# Tuning a nanobody against a Mesorhizobium cupin protein

Our target is a cupin domain-containing protein from Mesorhizobium: MAEDVKNLTVESGTTLSYRNHPLCDVNDHVVRMSVMTEAFYWHLHPDSDEVFMGIEGRLAIDLEHTTVELGPNDLYCVKKGMAHRTRPLTERSVNLTLERAIMETIRIESPTPG

Our starting nanobody, numbered sequentially rather than by an antibody scheme, is: EVQLVESGGGLVQPGGSLRLSCVGSGRLDSDEIYGWYRQAPGQEPEFLARIGPTGRLKYADSVKGRFTISRDLAKSTVYLQMDYLKPEDTAVYYCNAFDMFDQTEAWGQGTQVTVSS

Predicted complex (target, then binder):
Amino acid sequence: MAEDVKNLTVESGTTLSYRNHPLCDVNDHVVRMSVMTEAFYWHLHPDSDEVFMGIEGRLAIDLEHTTVELGPNDLYCVKKGMAHRTRPLTERSVNLTLERAIMETIRIESPTPG
Amino acid sequence: EVQLVESGGGLVQPGGSLRLSCVGSGRLDSDEIYGWYRQAPGQEPEFLARIGPTGRLKYADSVKGRFTISRDLAKSTVYLQMDYLKPEDTAVYYCNAFDMFDQTEAWGQGTQVTVSS
Repeated sequence: MAEDVKNLTVESGTTLSYRNHPLCDVNDHVVRMSVMTEAFYWHLHPDSDEVFMGIEGRLAIDLEHTTVELGPNDLYCVKKGMAHRTRPLTERSVNLTLERAIMETIRIESPTPG
Repeated sequence: EVQLVESGGGLVQPGGSLRLSCVGSGRLDSDEIYGWYRQAPGQEPEFLARIGPTGRLKYADSVKGRFTISRDLAKSTVYLQMDYLKPEDTAVYYCNAFDMFDQTEAWGQGTQVTVSS
């Protein structure tokens, strides 16, 4: 019963440079947590949007032609097919994502800025 | 999965320098995180340095200003330059790669560094 409640501070505890893990299922979607201390690679998801929700620190989401910054309580949806990468703007960052539980990730080269 | 092999360890006098090399199996990836750790007998592993995908560097306070991490992706090699070595730097030094896609680590077998007169 008490373990059904997720504490995001506890869930963000890691010594790894990057950790991404599921927190809960929501029908055919999943809420995941990312803890980042280095930039992630460029990629896209052809079959799912991905909502990002800032929890701790500040996160940059680089897109093909712009960069979006998320702090705590900020939310942004990366649409399916949009090339992006995430990177912490602080020593570390913590965010949640909401996406389809079965989601393809395609690693790509850095897009040409427009 | 990348295979990592460290070299360049040995016996050195206090105040001396060593350069460690970590050669990958030809699969080093600019999108991975590479780092160096050390472990002395009976102690927990200690983080020393890392280099991230954007070239961002991080050092432990205990080695900042004395150790320098670098990488040469064309040679599939990560380096640790160690200057002003002290007896307390005596340990087995490990190279590490972290694959952010799979969230997996690869470790070398380690190279011994001994700082002694």

Every structure and binding outcome here is a prediction, with no laboratory measurement behind it.

## Trial 1: R50I/M100G/F101V

Let's begin with the binder's Arg50, in CDR2, which hydrogen-bonds to target Thr37 and forms a salt bridge with Glu38. In CDR3, Met100 lies against target Tyr18, Ala39 and Phe40, and Phe101 against target Tyr41.

Looking at R50I/M100G/F101V, the predicted binding verdict is strongly unfavorable, so the starting design remains the current lead. The variant cannot be placed reliably on the target. Losing both a charge pair and hydrophobic bulk is a plausible cause, though we cannot divide the blame.

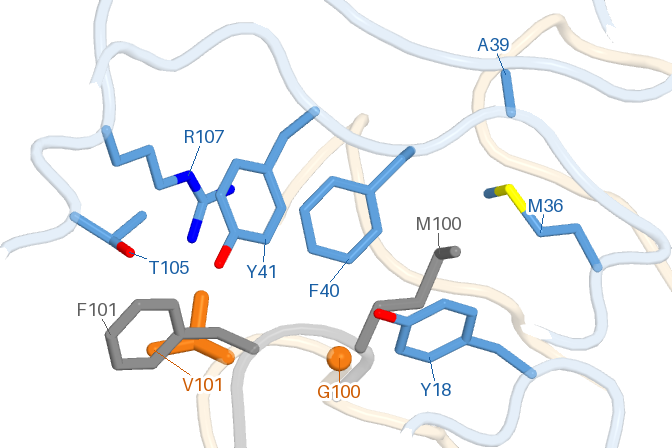
F101V and M100G are laid onto the earlier pose near target Tyr18, Phe40 and Tyr41, with old side chains gray, new ones orange and target residues blue. The close-ups each come from a single predicted structure, whose polar contacts are dashed; a bond that most other predictions lack is treated as absent in the text.

## Trial 2: D31Y/R56G

Binder Asp31, in CDR1, touches target Tyr41 and pairs with Arg107. Binder Arg56, in CDR2, bridges to target Glu38 and Glu91 and hydrogen-bonds to the Thr37 backbone.

D31Y/R56G appears highly detrimental to predicted binding. No trustworthy complex emerges, perhaps because two charged contact points disappear together.

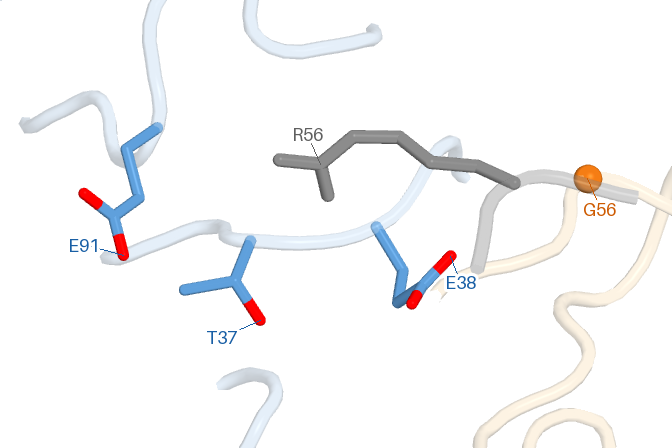
R56G is shown with target Thr37, Glu38 and Glu91.

## Trial 3: R56K/F98V

Now binder Arg56, between those target glutamates, becomes lysine, while Phe98 in CDR3, which rests on target Tyr18, becomes valine.

It would seem that R56K/F98V leaves predicted affinity far lower, with no dependable binding geometry. Lysine keeps the charge, so we might suspect the loss of arginine's reach and hydrogen bonding, the missing aromatic ring, or both.

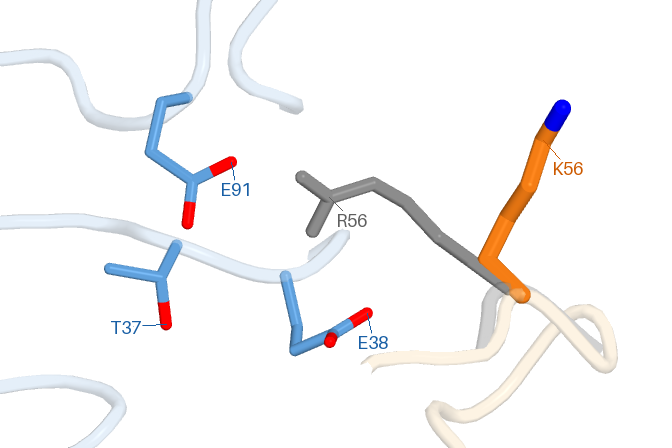
R56K is overlaid on the earlier pose beside target Thr37, Glu38 and Glu91.

## Trial 4: T54A/M100Y

In CDR2, Thr54 only grazes target Ala39 and Arg85. Binder Met100 is more engaged, nestling among target Tyr18, Ala39 and Phe40.

For the binder carrying T54A/M100Y, the modelled association is heavily disfavored relative to the current lead. Its placement is uncertain. A rigid tyrosine may not fit where flexible methionine does, although the alanine could contribute.

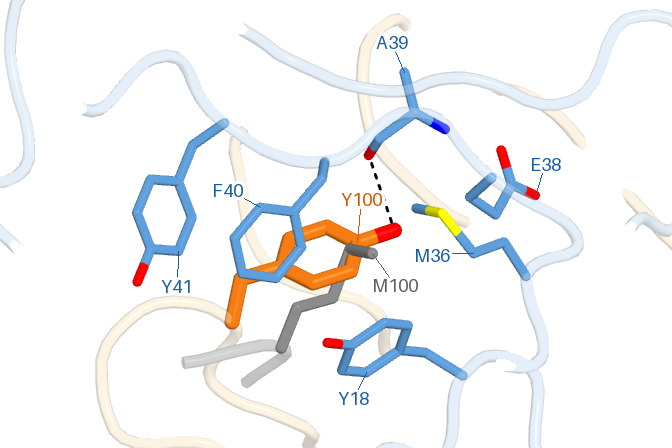
M100Y appears among target Tyr18, Ala39, Phe40 and Tyr41.

## Trial 5: R50A/R56Y

Here both CDR2 arginines change. Each hydrogen-bonds to target Thr37 and pairs with Glu38, and binder Arg56 also reaches target Glu91.

Compared with the current lead, R50A/R56Y is predicted to produce much looser binding. We get no reliable contacts to inspect, but removing two positive charges beside an acidic loop is a likely cost.

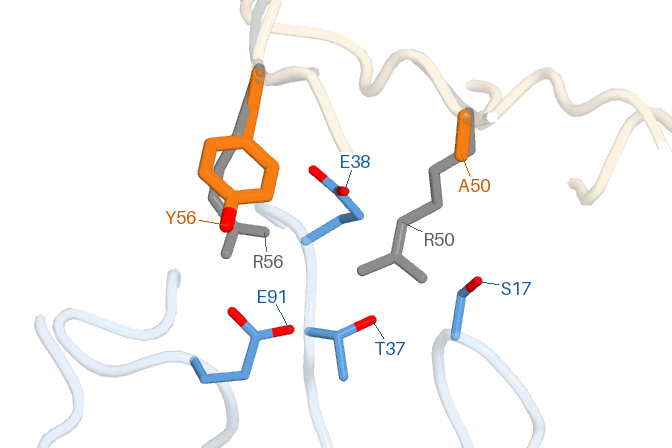
R56Y and R50A are laid onto the earlier pose near target Thr37, Glu38 and Glu91.

## Trial 6: G52L/R56E

Gly52, in CDR2, just brushes target Glu38, one of the salt-bridge partners of binder Arg56.

Looking at G52L/R56E, the computed verdict is strongly unfavorable, and the binder finds no convincing position. The new glutamate probably repels the acidic loop, and leucine may be too large for the space around the glycine.

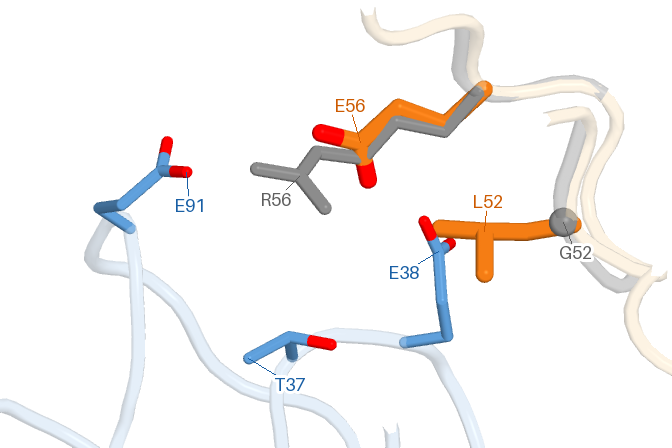
R56E and G52L are overlaid on the earlier pose with target Thr37, Glu38 and Glu91.

## Trial 7: D31G/I33T/R50Y

In CDR1, Asp31 contacts target Tyr41 and Arg107, and Ile33 leans on target Glu38. Binder Arg50 holds that same glutamate along with target Thr37.

D31G/I33T/R50Y appears detrimental to predicted binding, though less severely than the preceding mutations. The geometry is again unresolved. Giving up salt bridges on two target loops could explain the decline, but not why it is milder.

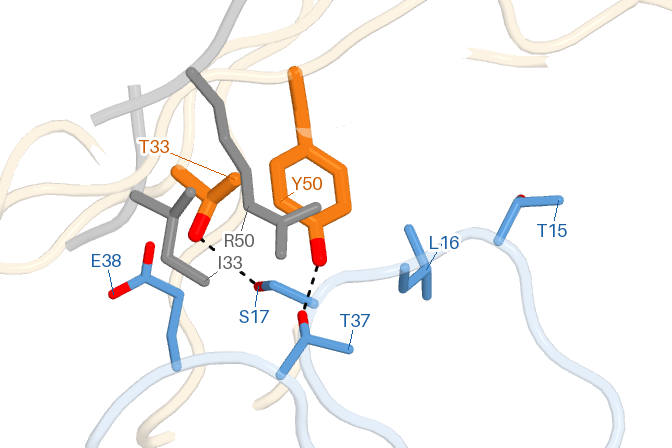
R50Y and I33T are shown near target Ser17, Thr37 and Glu38.

## Trial 8: G52L/F101V

Two mutations we have met now come together. Binder Gly52 sits at the edge of target Glu38, and binder Phe101 presses against target Tyr41.

It would seem that G52L/F101V leaves computed affinity much lower. Without a credible complex, we can only infer crowding from the leucine, lost aromatic contact from the valine, or both.

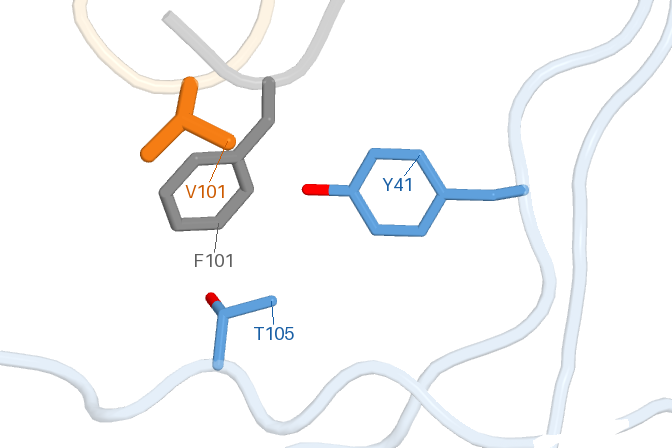
F101V appears beside target Tyr41 and Thr105.

## Trial 9: D31I/R56K/F101L

All three CDRs change at once. Binder Asp31 pairs with target Arg107, binder Arg56 with target Glu38 and Glu91, and binder Phe101 meets target Tyr41.

With D31I/R56K/F101L, the predicted association is strongly disfavored relative to the current lead, and no clear arrangement emerges. Two mutations look conservative, yet together the three remove a carboxylate, a guanidinium group and a ring, any of which may matter.

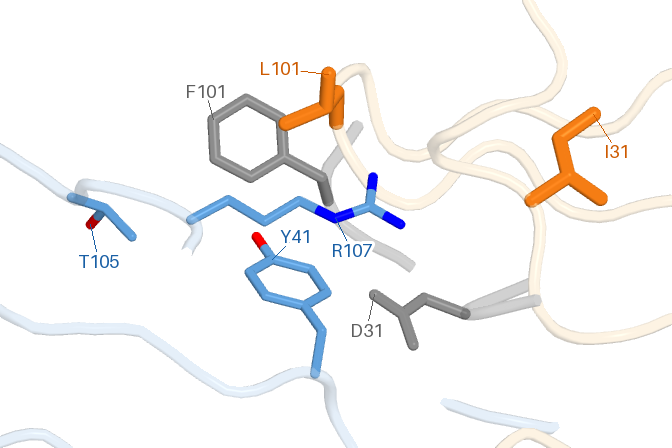
F101L and D31I are laid onto the earlier pose near target Tyr41, Thr105 and Arg107.

## Trial 10: I33R/R50H

Binder Ile33 and Arg50 both lie against target Glu38, with the arginine supplying a salt bridge and a hydrogen bond to target Thr37.

Against the current lead, I33R/R50H produces far looser modelled binding, with no secure placement. Histidine is shorter and mostly neutral, and an arginine at binder position 33 apparently cannot make up for the one removed.

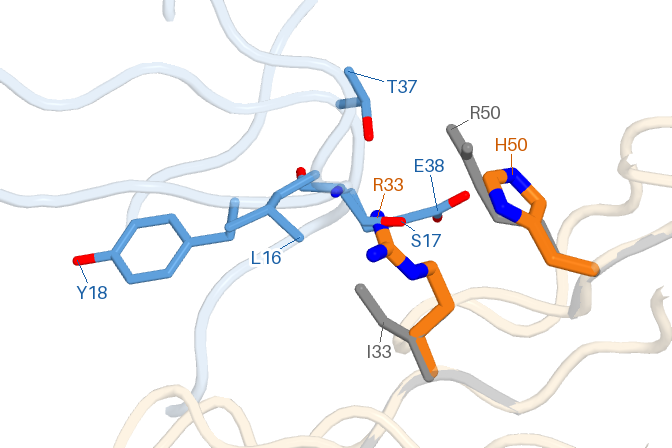
R50H and I33R are overlaid on the earlier pose near target Ser17, Thr37 and Glu38.

## Trial 11: S30P/K58R

Ser30, in CDR1, has no consistent contact with the target. Lys58, in CDR2, forms a salt bridge with target Glu91.

Looking at S30P/K58R, the predicted binding verdict is favorable, and this becomes the current lead. Binder Arg58 keeps the bridge and Pro30 still has no regular partner, while Arg56 loses its bridge to target Glu38. The contacts therefore don't explain the gain. Proline may stiffen CDR1, or arginine may meet the glutamate at a better angle.

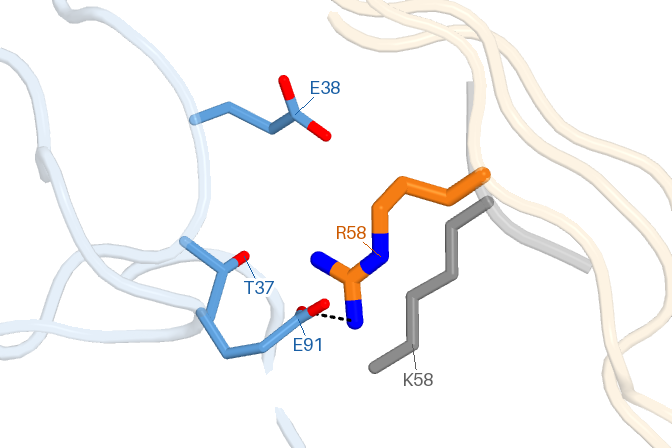
K58R is shown with target Thr37, Glu38 and Glu91.

## Trial 12: R50V/M100L

In the current lead, Arg50 hydrogen-bonds to target Ser17 and Thr37 and pairs with Glu38. Binder Met100 still covers target Tyr18, Ala39 and Phe40.

R50V/M100L appears very detrimental to computed binding, leaving the complex ill-defined. Valine can make none of those polar contacts, and branched leucine may fit less well than methionine.

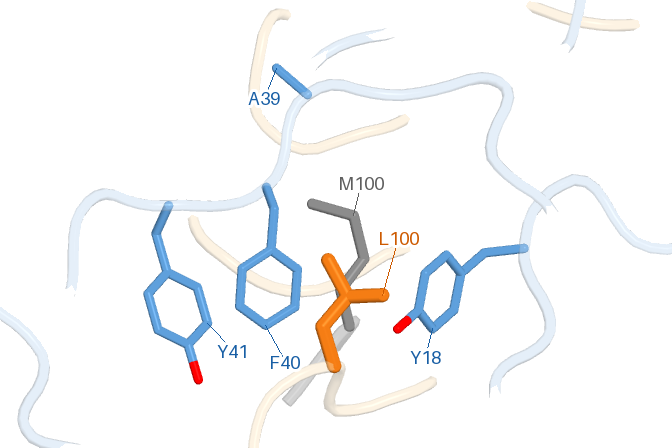
M100L appears among target Tyr18, Ala39, Phe40 and Tyr41.

## Trial 13: D29W/D31W

Let's turn to CDR1, where Asp29 and Asp31 each form a salt bridge with target Arg107. The latter also touches target Tyr41.

It would seem that D29W/D31W leaves predicted affinity lower. Binder Trp31 lies against target Tyr41 and Arg107, but binder Trp29 finds no lasting partner. Both bridges are gone, and aromatic contact here probably does not repay that loss.

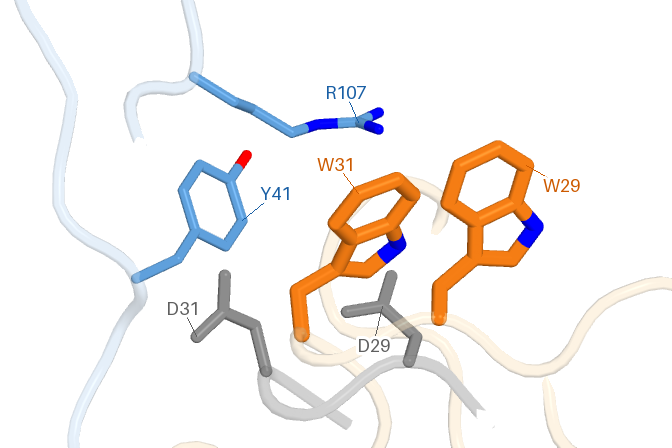
D31W and D29W are shown beside target Tyr41 and Arg107.

## Trial 14: T54G/F101W

Binder Thr54 skims target Ala39 and Arg85, while binder Phe101 now rests on target Tyr41 and Thr105.

For the binder carrying T54G/F101W, the modelled association is favored over the current lead, so both mutations go forward. Binder Trp101 keeps the old contacts, reaches target Arg107 and hydrogen-bonds through its backbone to target Tyr41. Binder Gly54 makes no persistent contact.

Elsewhere, binder Glu32 gains packing and a hydrogen bond with target Tyr41, binder Pro53 meets target Ala39, and binder Asp31 stops packing against target Arg107. The broader ring is the likelier source of the gain, though it is not tested alone.

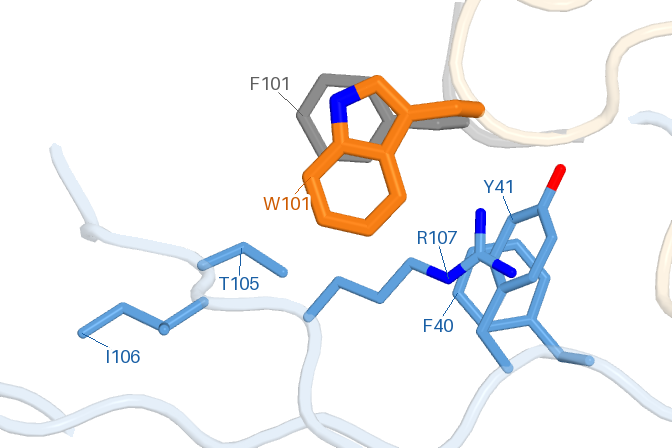
F101W appears with target Phe40, Tyr41, Thr105 and Arg107.

## Trial 15: G52A/R56H

Binder Gly52 scarcely reaches target Glu38. In the current lead, Arg56 again pairs with that glutamate, and it hydrogen-bonds to the target's Thr37 backbone.

G52A/R56H produces roughly equivalent predicted binding, so the current lead stays. Binder Ala52 now sits against target Glu38, and binder His56 hydrogen-bonds to it. Binder Trp101 adds target Phe40 and His43. In CDR1, Asp31 gains a backbone hydrogen bond to target Tyr41 as Glu32 releases that residue, and Asp29 loses its salt bridge. Gains and losses plausibly cancel, and a full positive charge at binder position 56 seems dispensable in this setting.

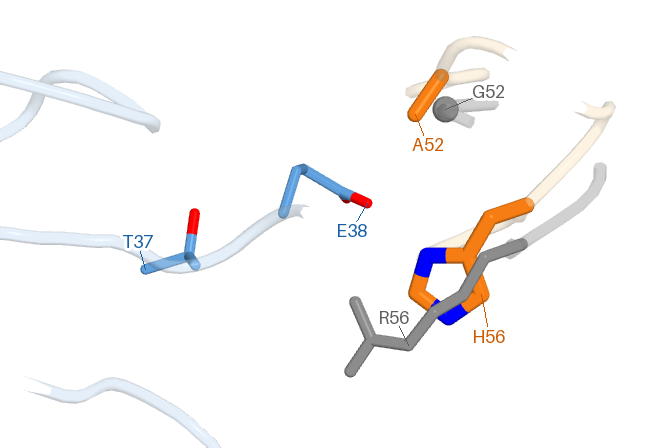
R56H and G52A are shown beside target Thr37 and Glu38.

## Trial 16: P53N/E105I

Pro53, in CDR2, lies across target Glu38 and Ala39. The binder's Glu105, in CDR3, only brushes target Leu16.

Looking at P53N/E105I, the computed binding verdict is unfavorable. Binder Asn53 trades that packing for a hydrogen bond to the target's Ala39 backbone, and binder Ile105 remains peripheral. CDR1 contacts shift as in the previous trial, while binder Arg50 and Arg58 add packing against target Ser17 and Glu91, respectively. Losing proline's shape and rigidity may outweigh these additions, but we cannot exclude the isoleucine.

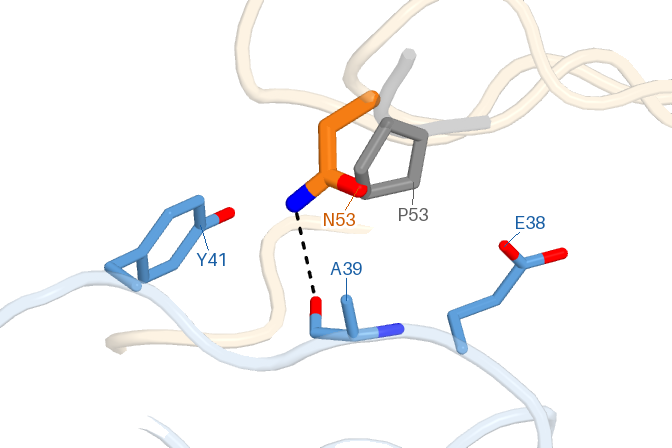
P53N appears near target Glu38, Ala39 and Tyr41.

## Trial 17: G52A/F98Y

Binder Gly52, at the fringe of target Glu38, again becomes alanine. The accompanying mutation is at binder Phe98, which covers target Leu16 and Tyr18.

G52A/F98Y appears beneficial to predicted binding, and both mutations join the current lead. Binder Tyr98 keeps its packing and adds a hydrogen bond to the target's Tyr18 backbone. Binder Ala52 and Met100 settle against target Glu38, and binder Trp101 gains target Phe40.

The added hydroxyl and methyl groups may each fill an unused spot. Notice that CDR1 shifts just as in the previous two trials, so that shift alone cannot account for their different outcomes.

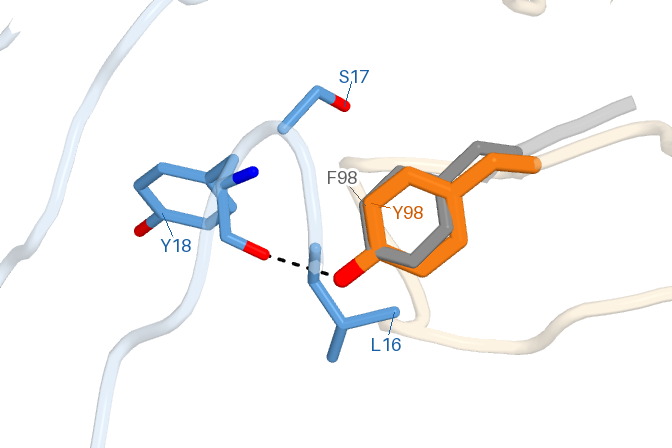
F98Y is shown with target Leu16, Ser17 and Tyr18.

## Trial 18: E32P/G54T/D102Y

In the current lead, Glu32 in CDR1, Gly54 in CDR2 and Asp102 in CDR3 all lack a regular target contact. G54T restores the original threonine.

It would seem that E32P/G54T/D102Y leaves predicted affinity higher, and all three are kept. Binder Pro32 grazes target Tyr41, binder Thr54 skims target Ala39 and Arg85, and binder Tyr102 has no stable partner.

The larger changes lie elsewhere. Binder Asp29 takes over from Asp31 in pairing with target Arg107, and binder Pro30 now presses on target Tyr41 and Arg107. Binder Arg58 loses a hydrogen bond to the target's Glu91 backbone, and binder Glu105 loses packing against target Leu16. A second proline may shape CDR1 to suit this surface, but no single mutation can claim the credit.

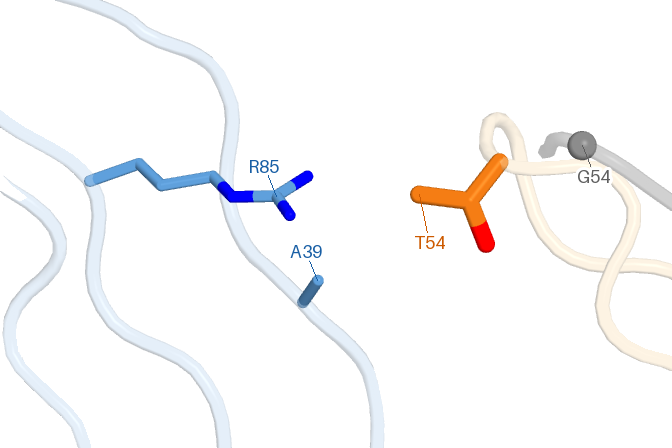
G54T appears beside target Ala39 and Arg85.

## What this target wants from a binder

The best design overall carries S30P/E32P/G52A/K58R/F98Y/F101W/D102Y and is predicted to bind far better than the start, with a confidently modelled interface.

Its sequence is: EVQLVESGGGLVQPGGSLRLSCVGSGRLDPDPIYGWYRQAPGQEPEFLARIAPTGRLRYADSVKGRFTISRDLAKSTVYLQMDYLKPEDTAVYYCNAYDMWYQTEAWGQGTQVTVSS

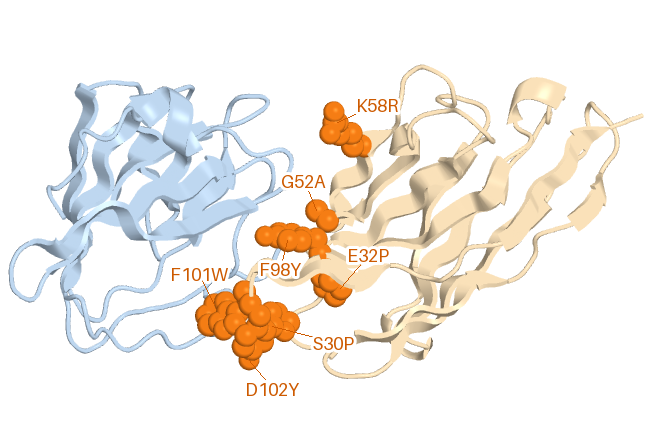
The whole final complex shows the target in pale blue and the binder in pale orange, with side chains that differ from the start as orange spheres.

So what should we take away? Facing the target's acidic Glu38 and Glu91, the predictions favor a positively charged CDR2, with arginines at 50, 56 and 58. Every variant lacking Arg50 fares worse, although always with other mutations present. Position 56 tolerates a hydrogen-bonding histidine alongside Ala52. Nearby, the favored binder keeps Ile33, Pro53 and a small residue at 52.

Across the target's Tyr18, Phe40 and Tyr41, the predictions favor substantial CDR3 side chains: a hydrogen-bonding tyrosine at 98, flexible methionine at 100 and broad tryptophan at 101. Binder Gln103, never varied, adds a hydrogen bond to the target's Asn20 backbone. In CDR1, they favor prolines at 30 and 32, with at least one aspartate available for target Arg107.

They disfavor binders that strip charge from Arg50 or both CDR1 aspartates, put an acid at 56 or leucine at 52, replace Met100, or exchange the rings at 98 and 101 for aliphatic groups. Since every trial combines mutations, each of these preferences remains an inference.